# Designing a minibinder against a NIPSNAP family protein

The surface this binder covers is a patch of aromatic and aliphatic side chains, formed by helices, strands and a loop and ringed by arginines and lysines. It belongs to a NIPSNAP family protein from Planctomycetota. The starting design, a helical minibinder of 91 residues, also lies against the target's N-terminal segment. Nothing here has been made or assayed; all structures and binding effects are computed.

Target sequence: MKKMKRQIGLLCLTIMAGLWIVSETRVHADDHETKVSDQAEGPHYFEQRIYTTADGKLPNLHARFRNHTNYLFVKHGMQLIGYWTPTDKPNTLIYMLAYPSKEARAASWKAFMADPEWQKVWAESKEKAGGPIVTKVEEIFMTPTDYSPQR

Starting binder: MEIDELADLLVELPKKQLKGARDVSKRFLRIVFRAALESLVENDEFNENNIFKIFLEENDKHGDVDPDIIMDIHDFFIGFYEKHLKPLQEQ

In silico complex, binder last:
Amino acid sequence: MKKMKRQIGLLCLTIMAGLWIVSETRVHADDHETKVSDQAEGPHYFEQRIYTTADGKLPNLHARFRNHTNYLFVKHGMQLIGYWTPTDKPNTLIYMLAYPSKEARAASWKAFMADPEWQKVWAESKEKAGGPIVTKVEEIFMTPTDYSPQR
Amino acid sequence: MEIDELADLLVELPKKQLKGARDVSKRFLRIVFRAALESLVENDEFNENNIFKIFLEENDKHGDVDPDIIMDIHDFFIGFYEKHLKPLQEQ
Repeated sequence: MKKMKRQIGLLCLTIMAGLWIVSETRVHADDHETKVSDQAEGPHYFEQRIYTTADGKLPNLHARFRNHTNYLFVKHGMQLIGYWTPTDKPNTLIYMLAYPSKEARAASWKAFMADPEWQKVWAESKEKAGGPIVTKVEEIFMTPTDYSPQR
Repeated sequence: MEIDELADLLVELPKKQLKGARDVSKRFLRIVFRAALESLVENDEFNENNIFKIFLEENDKHGDVDPDIIMDIHDFFIGFYEKHLKPLQEQ
């Protein structure tokens, strides 16, 4: 303990971290069982998400979503509503998810983030892309109007 | 100058080098990096899975950071540990 604290102090004086390395991580998460909450009653809780990617990396994001992320969303109780790209804005994916409730959303995202398969898919996608893919995230939470086709 | 000072330093690096971390609050970054550094000091060994569990727990409590962005921040911390802290532990 004393040795590590002193070495941290020396690091602050002499070296600033400027380099990142991507490492592939394998996680044994058997106690992270998926819990799916299925609610058929009442209006669903909706979320629009807007991802901005680094230049040239939208195709990497598309491939990850098409081949892996969509499956993992459904595995963890998220309903896929749709995926769009703006007609006049590059490097952007807009997508919408629905959940049985706000509480179900929280549980679904917690389980999704803890899933070793997500961690592996993320690492492989980042390595193939040569670095971070997503550079900005915007979220809007929504409840449907009574005239919405989806509720 | 110890864990708190290093955590304060680490807060600024992701915001400069990870565009996705620019909108993550400095308060959250300090919380998660401090907790990770405390784990390293208290356990006197590195466990990447344990560090990641800390990141997820703090995000659940304090963060609401996107899964892509939390993974990037965690990966940054692991890289920082491997480059700068691990060599000091191996002396």

Each variant is compared with the parent sequence, the best design up to that point. Mutated residues always belong to the binder, and the partners they contact belong to the target.

## 1. Phe52Leu and Met71Leu

Phe52, in helix 3, rests on the target's Gln119, while Met71, in helix 4, lies against Trp118, Gln119 and Trp122. The predicted effect of the pair on binding is a large reduction. No reliable pose emerges. Branched leucine may fit the tryptophans less well than flexible methionine, but either mutation could be responsible.

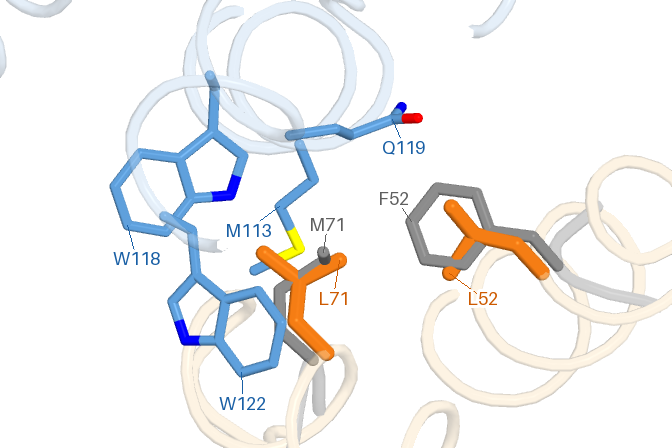
Met71Leu and Phe52Leu overlaid on the parent pose near Trp118, Gln119 and Trp122, with old side chains gray, new ones orange and target residues blue. Only one of the repeated predictions is pictured each time, with dashes for its possible hydrogen bonds; only those that persist from model to model count as bonds in the text.

## 2. Asp75Tyr

Asp75, in helix 4, touches Trp122 and forms a salt bridge with Lys126. Asp75Tyr is instructive because it greatly impairs predicted binding. The binder can no longer be placed with confidence. Tyrosine cannot supply the negative charge that pairs with lysine, and its ring may crowd Trp122.

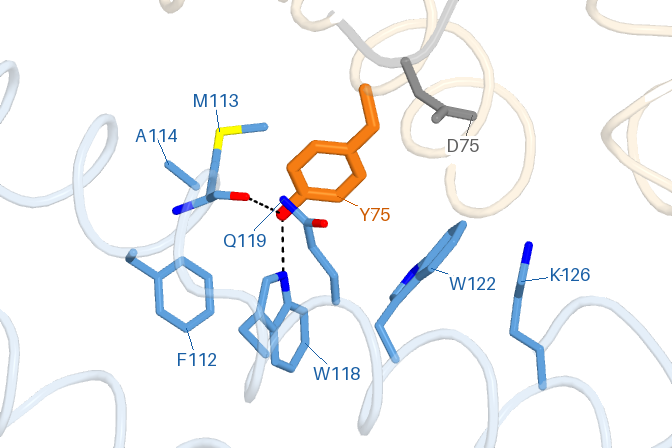
Asp75Tyr with nearby target residues, including Trp122 and Lys126.

## 3. Gln89Leu

Gln89, at the end of helix 4, packs against the target's Met4. Gln89Leu renders the binder more potent in the prediction, and it is carried forward. The pose shifts, and Leu89 has no lasting target contact, so the contacts do not explain the gain.

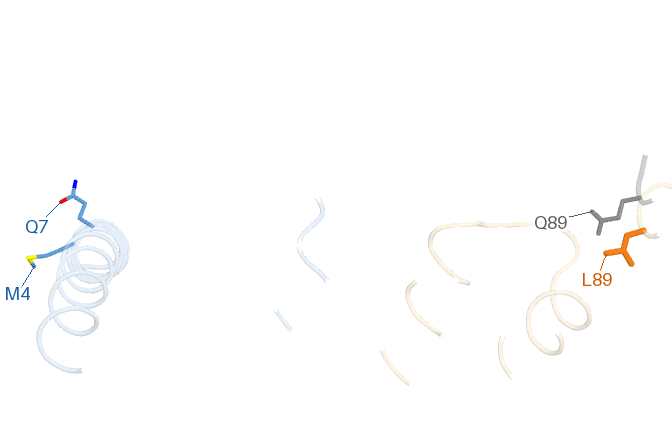
Gln89Leu beside the target's Met4 and Gln7.

## 4. Met71Trp

Met71 sits against Trp118, Gln119 and Trp122. For the Met71Trp variant, predicted binding deteriorates sharply. The model finds no dependable pose. Adding an aromatic ring beside two tryptophans looks attractive, but a rigid indole probably cannot fit where a slender methionine does.

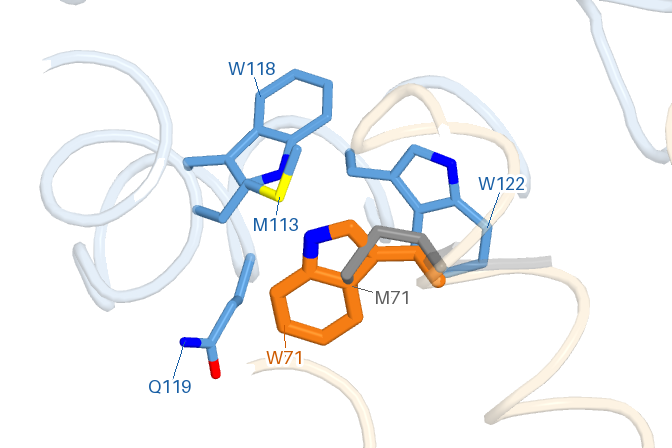
Met71Trp overlaid on the parent pose near Trp118, Gln119 and Trp122.

## 5. Lys26Arg and Pro67Ala

Lys26, in helix 2, has no regular partner, whereas Pro67, in helix 4, nestles among Trp109, Phe112, Met113 and Trp118. Taken together, the mutations appear to strongly disfavor binding in the model. The placement becomes uncertain. Losing proline's ring could loosen the packing, but this variant cannot separate that from an indirect effect of Arg26.

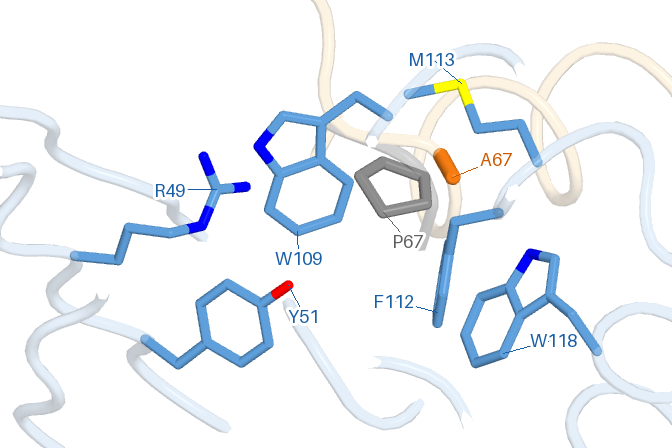
Pro67Ala overlaid on the parent pose among Trp109, Phe112, Met113 and Trp118.

## 6. Lys19Gln, Leu56Met, Asp66Asn and Met71Asn

Lys19 touches Thr135, Leu56 covers Met113 and Ala114, and Met71 lies on Trp118, Gln119 and Trp122. Asp66, in the loop before helix 4, pairs with Arg49, hydrogen-bonds to Tyr51 and touches Val137. By the model's reckoning, this variant is a far weaker binder than the parent sequence. It has no trustworthy pose. Neutralizing Asp66 and making position 71 polar are both plausible causes.

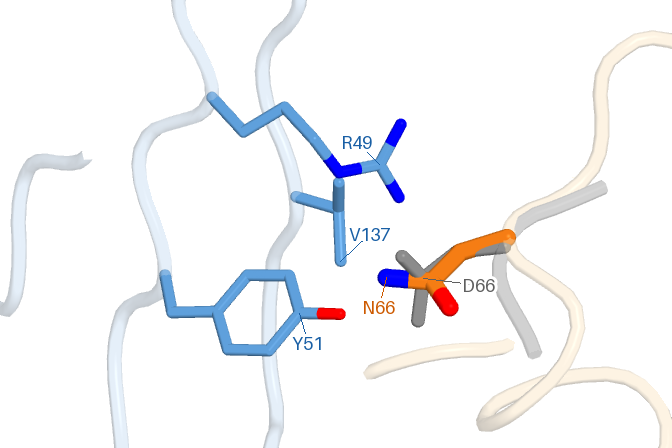
Asp66Asn overlaid on the parent pose near Arg49, Tyr51 and Val137.

## 7. Glu82Lys

Glu82, in helix 4, makes no consistent target contact. The computed effect of Glu82Lys on binding is essentially neutral, and the parent sequence stays. Lys82 also lacks a partner, which probably explains why reversing the charge matters so little. Elsewhere, the binder's Asp66 comes near the target's like-charged Glu139.

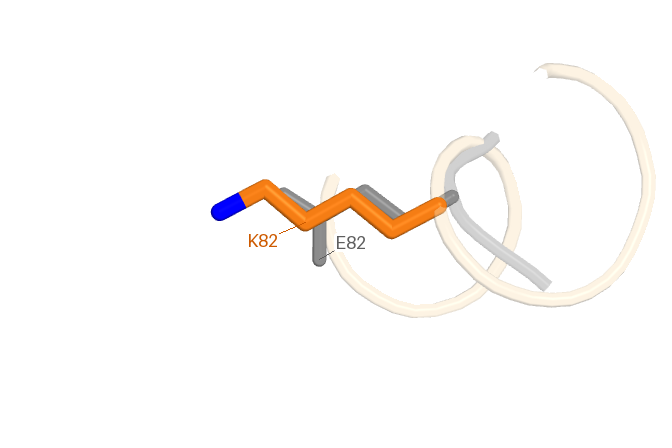
Glu82Lys, with no target residue close enough to draw.

## 8. Gly20Ser, Arg22Gly, Asp64Leu and Asp72Lys

Gly20 makes a backbone hydrogen bond to Thr135, which Arg22 only grazes. Asp64 pairs with Arg105 near Glu139, while Asp72 pairs with Lys126 and touches Pro132. This set is worth a look because it severely impairs modelled binding. No convincing complex forms. Removing two salt bridges and setting a lysine opposite Lys126 probably hurts, although no mutation is isolated.

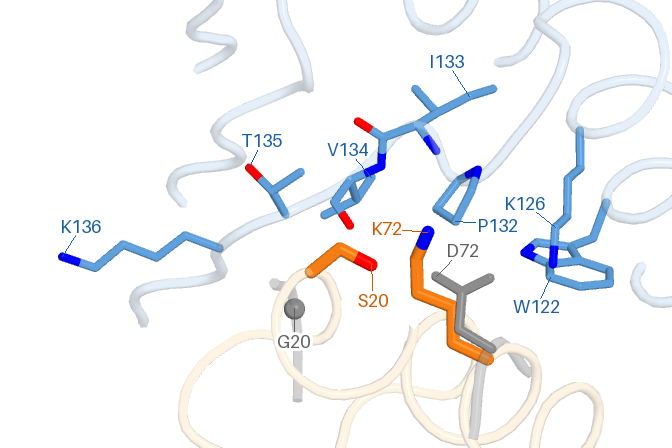
Asp72Lys and Gly20Ser overlaid on the parent pose near Lys126, Pro132 and Thr135.

## 9. Asp66Trp and Asp68Phe

Asp66 and Asp68 form salt bridges with Arg49 and Arg64 respectively, and both hydrogen-bond to Tyr51. Asp66 also touches Val137, and Asp68 touches Trp118 and Val134. The mutations render the binder much less potent in the prediction. Its position is left unresolved. Two bulky rings likely crowd this polar network while depriving the arginines of their partners.

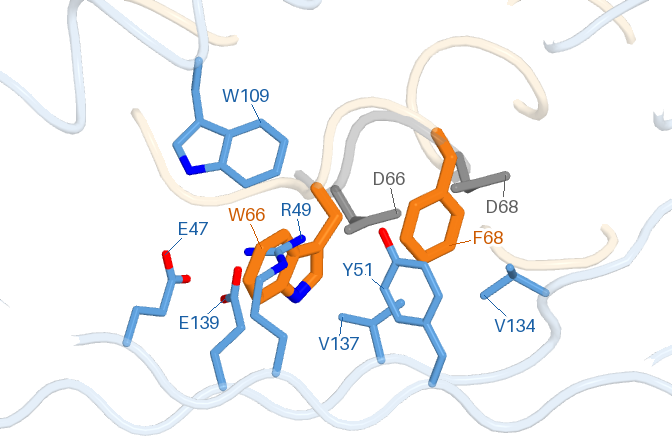
Asp68Phe and Asp66Trp overlaid on the parent pose near Arg49, Tyr51, Val134 and Val137.

## 10. Asp23Glu and Phe52Glu

Asp23, in a loop, brushes Lys136, and Phe52 rests on Gln119. For this variant, computed binding deteriorates greatly. No pose is dependable. Glutamate may cover Gln119 poorly, though the milder change at position 23 cannot be cleared of blame.

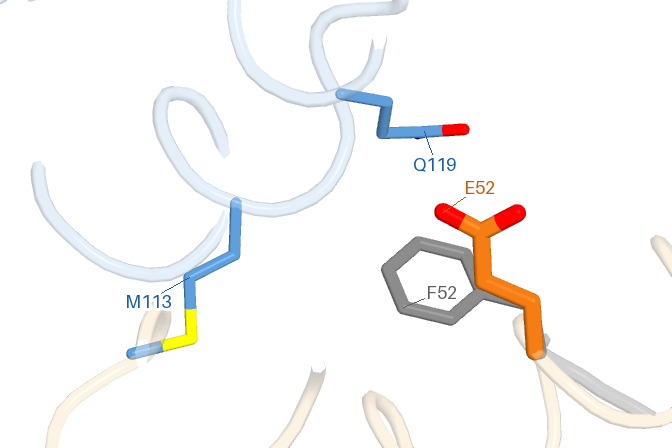
Phe52Glu overlaid on the parent pose near Met113 and Gln119.

## 11. Pro14Val and Phe52Arg

Pro14, in helix 1, has no stable partner, and Phe52 lies against Gln119. Taken together, these mutations appear to favor binding in the model, and both join the parent sequence.

Arg52 keeps the packing on Gln119 and adds a hydrogen bond, while Val14 makes no steady contact. The pose shifts: the binder's Leu18 reaches Pro132, its Leu56 leaves Ala114, and its Asp68 trades Tyr51 and Trp118 for a hydrogen bond to Trp122. Arginine's long stem and polar tip plausibly suit glutamine, but Val14 may contribute by altering helix 1.

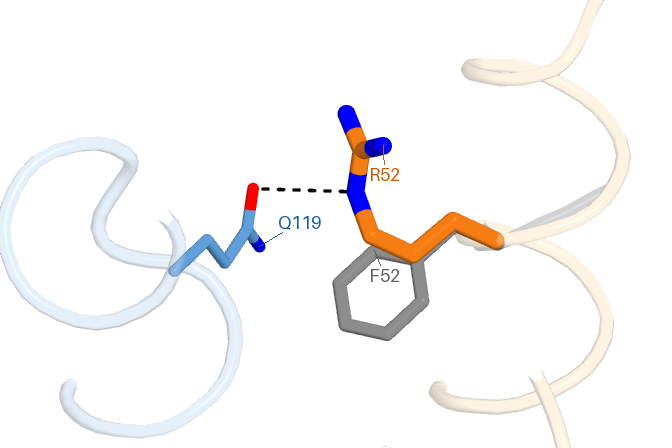
Phe52Arg beside Gln119, with the old binder overlaid on the new pose.

## 12. Glu12Lys, Ile54Val, Glu58Leu and Pro67Ala

Glu12 in helix 1, and Ile54 and Glu58 in helix 3, have no regular target contacts. Pro67 sits among Trp109, Phe112, Met113 and Trp118. By the model's reckoning, this variant is a stronger binder than the parent sequence, and all four mutations are carried forward.

Ala67 keeps proline's partners, and the other new residues make no lasting contact. As the pose shifts, the binder's Asp68 returns to Trp118 and loses its bond to Trp122. The contacts do not reveal the source of the gain. Alanine is evidently tolerated here, so the loss in variant 5 may reflect Arg26 or the different background.

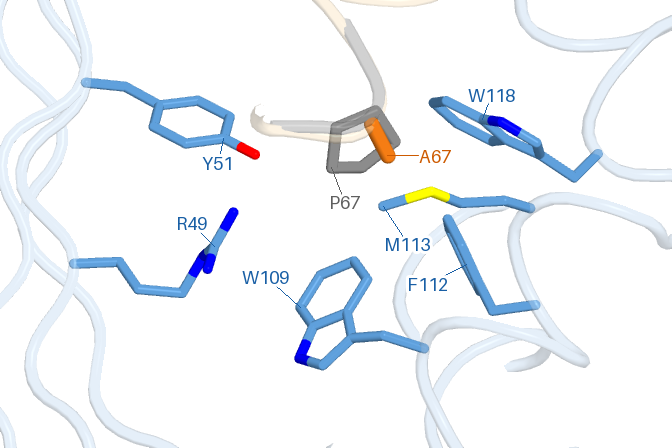
Pro67Ala among Trp109, Phe112, Met113 and Trp118.

## 13. Lys19His, Arg52Gln, Glu57Trp and Val65Leu

Lys19 touches Thr135, and Arg52 both packs against and hydrogen-bonds to Gln119. Glu57 and Val65 only skim Lys110 and Met113, respectively. The predicted effect on binding is a reduction.

His19 and Leu65 keep the old contacts, while Trp57 has no steady partner. Gln52 retains the hydrogen bond but loses the packing, and in the shifted pose the binder's Ile69 leaves Val134. The lost packing may explain the decline, though any of the mutations could contribute.

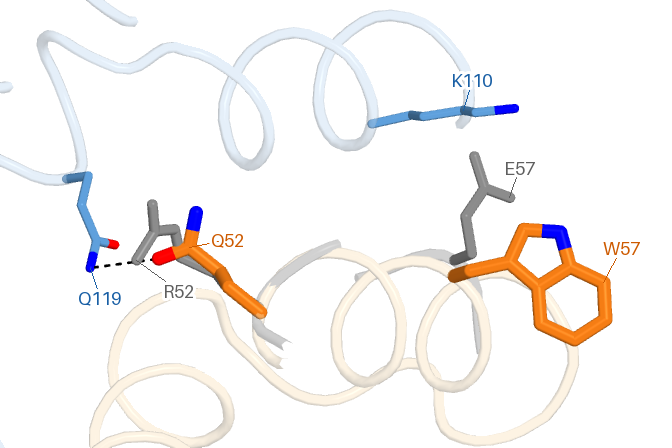
Arg52Gln and Glu57Trp with Gln119 and Lys110.

## 14. Lys19Arg, Asp23Phe, Asp64Glu and Asp66Asn

Lys19 meets Thr135, Asp23 grazes Lys136, and Asp64 pairs with Arg105. Asp66 engages Arg49, Tyr51 and Val137. This set deserves attention because it greatly impairs predicted binding. The model cannot settle on a pose. As in variant 6, asparagine removes the charge facing Arg49, a likely but unproven cause.

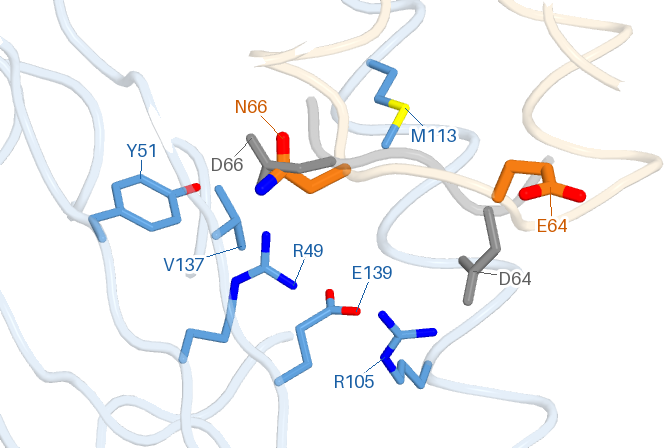
Asp66Asn and Asp64Glu overlaid on the parent pose near Arg49, Tyr51, Arg105 and Glu139.

## 15. Leu56Ile, Glu57Lys, Ala67Ser and Asp68Pro

Leu56 rests on Met113, Glu57 brushes Lys110, and Ala67 contacts Trp109, Phe112, Met113 and Trp118. Asp68 pairs with Arg64 and touches Trp118 and Val134. These mutations render the binder far less potent by prediction. No credible pose remains. Proline removes a salt bridge and serine puts a hydroxyl among nonpolar groups; either may contribute.

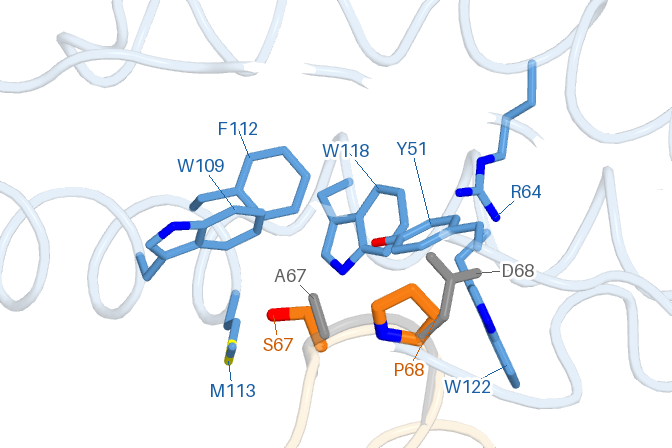
Asp68Pro and Ala67Ser overlaid on the parent pose near Arg64, Trp109, Phe112 and Trp118.

## What this target wants from a binder

The best design is variant 12, which carries Glu12Lys, Pro14Val, Phe52Arg, Ile54Val, Glu58Leu, Pro67Ala and Gln89Leu. It is predicted to bind far better than the start, with a confidently modelled interface that no longer includes the target's N-terminal segment.

Final binder: MEIDELADLLVKLVKKQLKGARDVSKRFLRIVFRAALESLVENDEFNENNIRKVFLELNDKHGDVDADIIMDIHDFFIGFYEKHLKPLLEQ

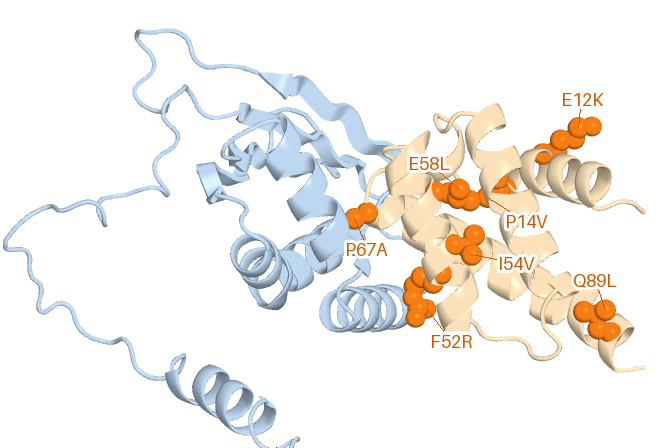
The final complex, with the target pale blue, the binder pale orange and side chains that differ from the start as orange spheres.

The predictions favor acidic binder residues facing the target's basic rim: Asp60 with Lys110, Asp64 with Arg105, Asp66 with Arg49, Asp68 with Arg64, and Asp72 and Asp75 with Lys126. Only Asp75 is tested alone, and Asp60 is never varied.

Within that rim, they favor compact alanine or proline at binder position 67 and flexible methionine at 71 against the target's tryptophans. The binder's Leu56, Ile69, Leu18 and Lys19 add packing on Met113, Val134, Pro132 and Thr135, respectively. At binder position 52, the favored design has arginine, which both covers and hydrogen-bonds to Gln119.

The predictions argue against removing the interface aspartates' charges, making positions 67 or 71 polar, and forcing large aromatic rings into positions 66, 68, 71 or 75.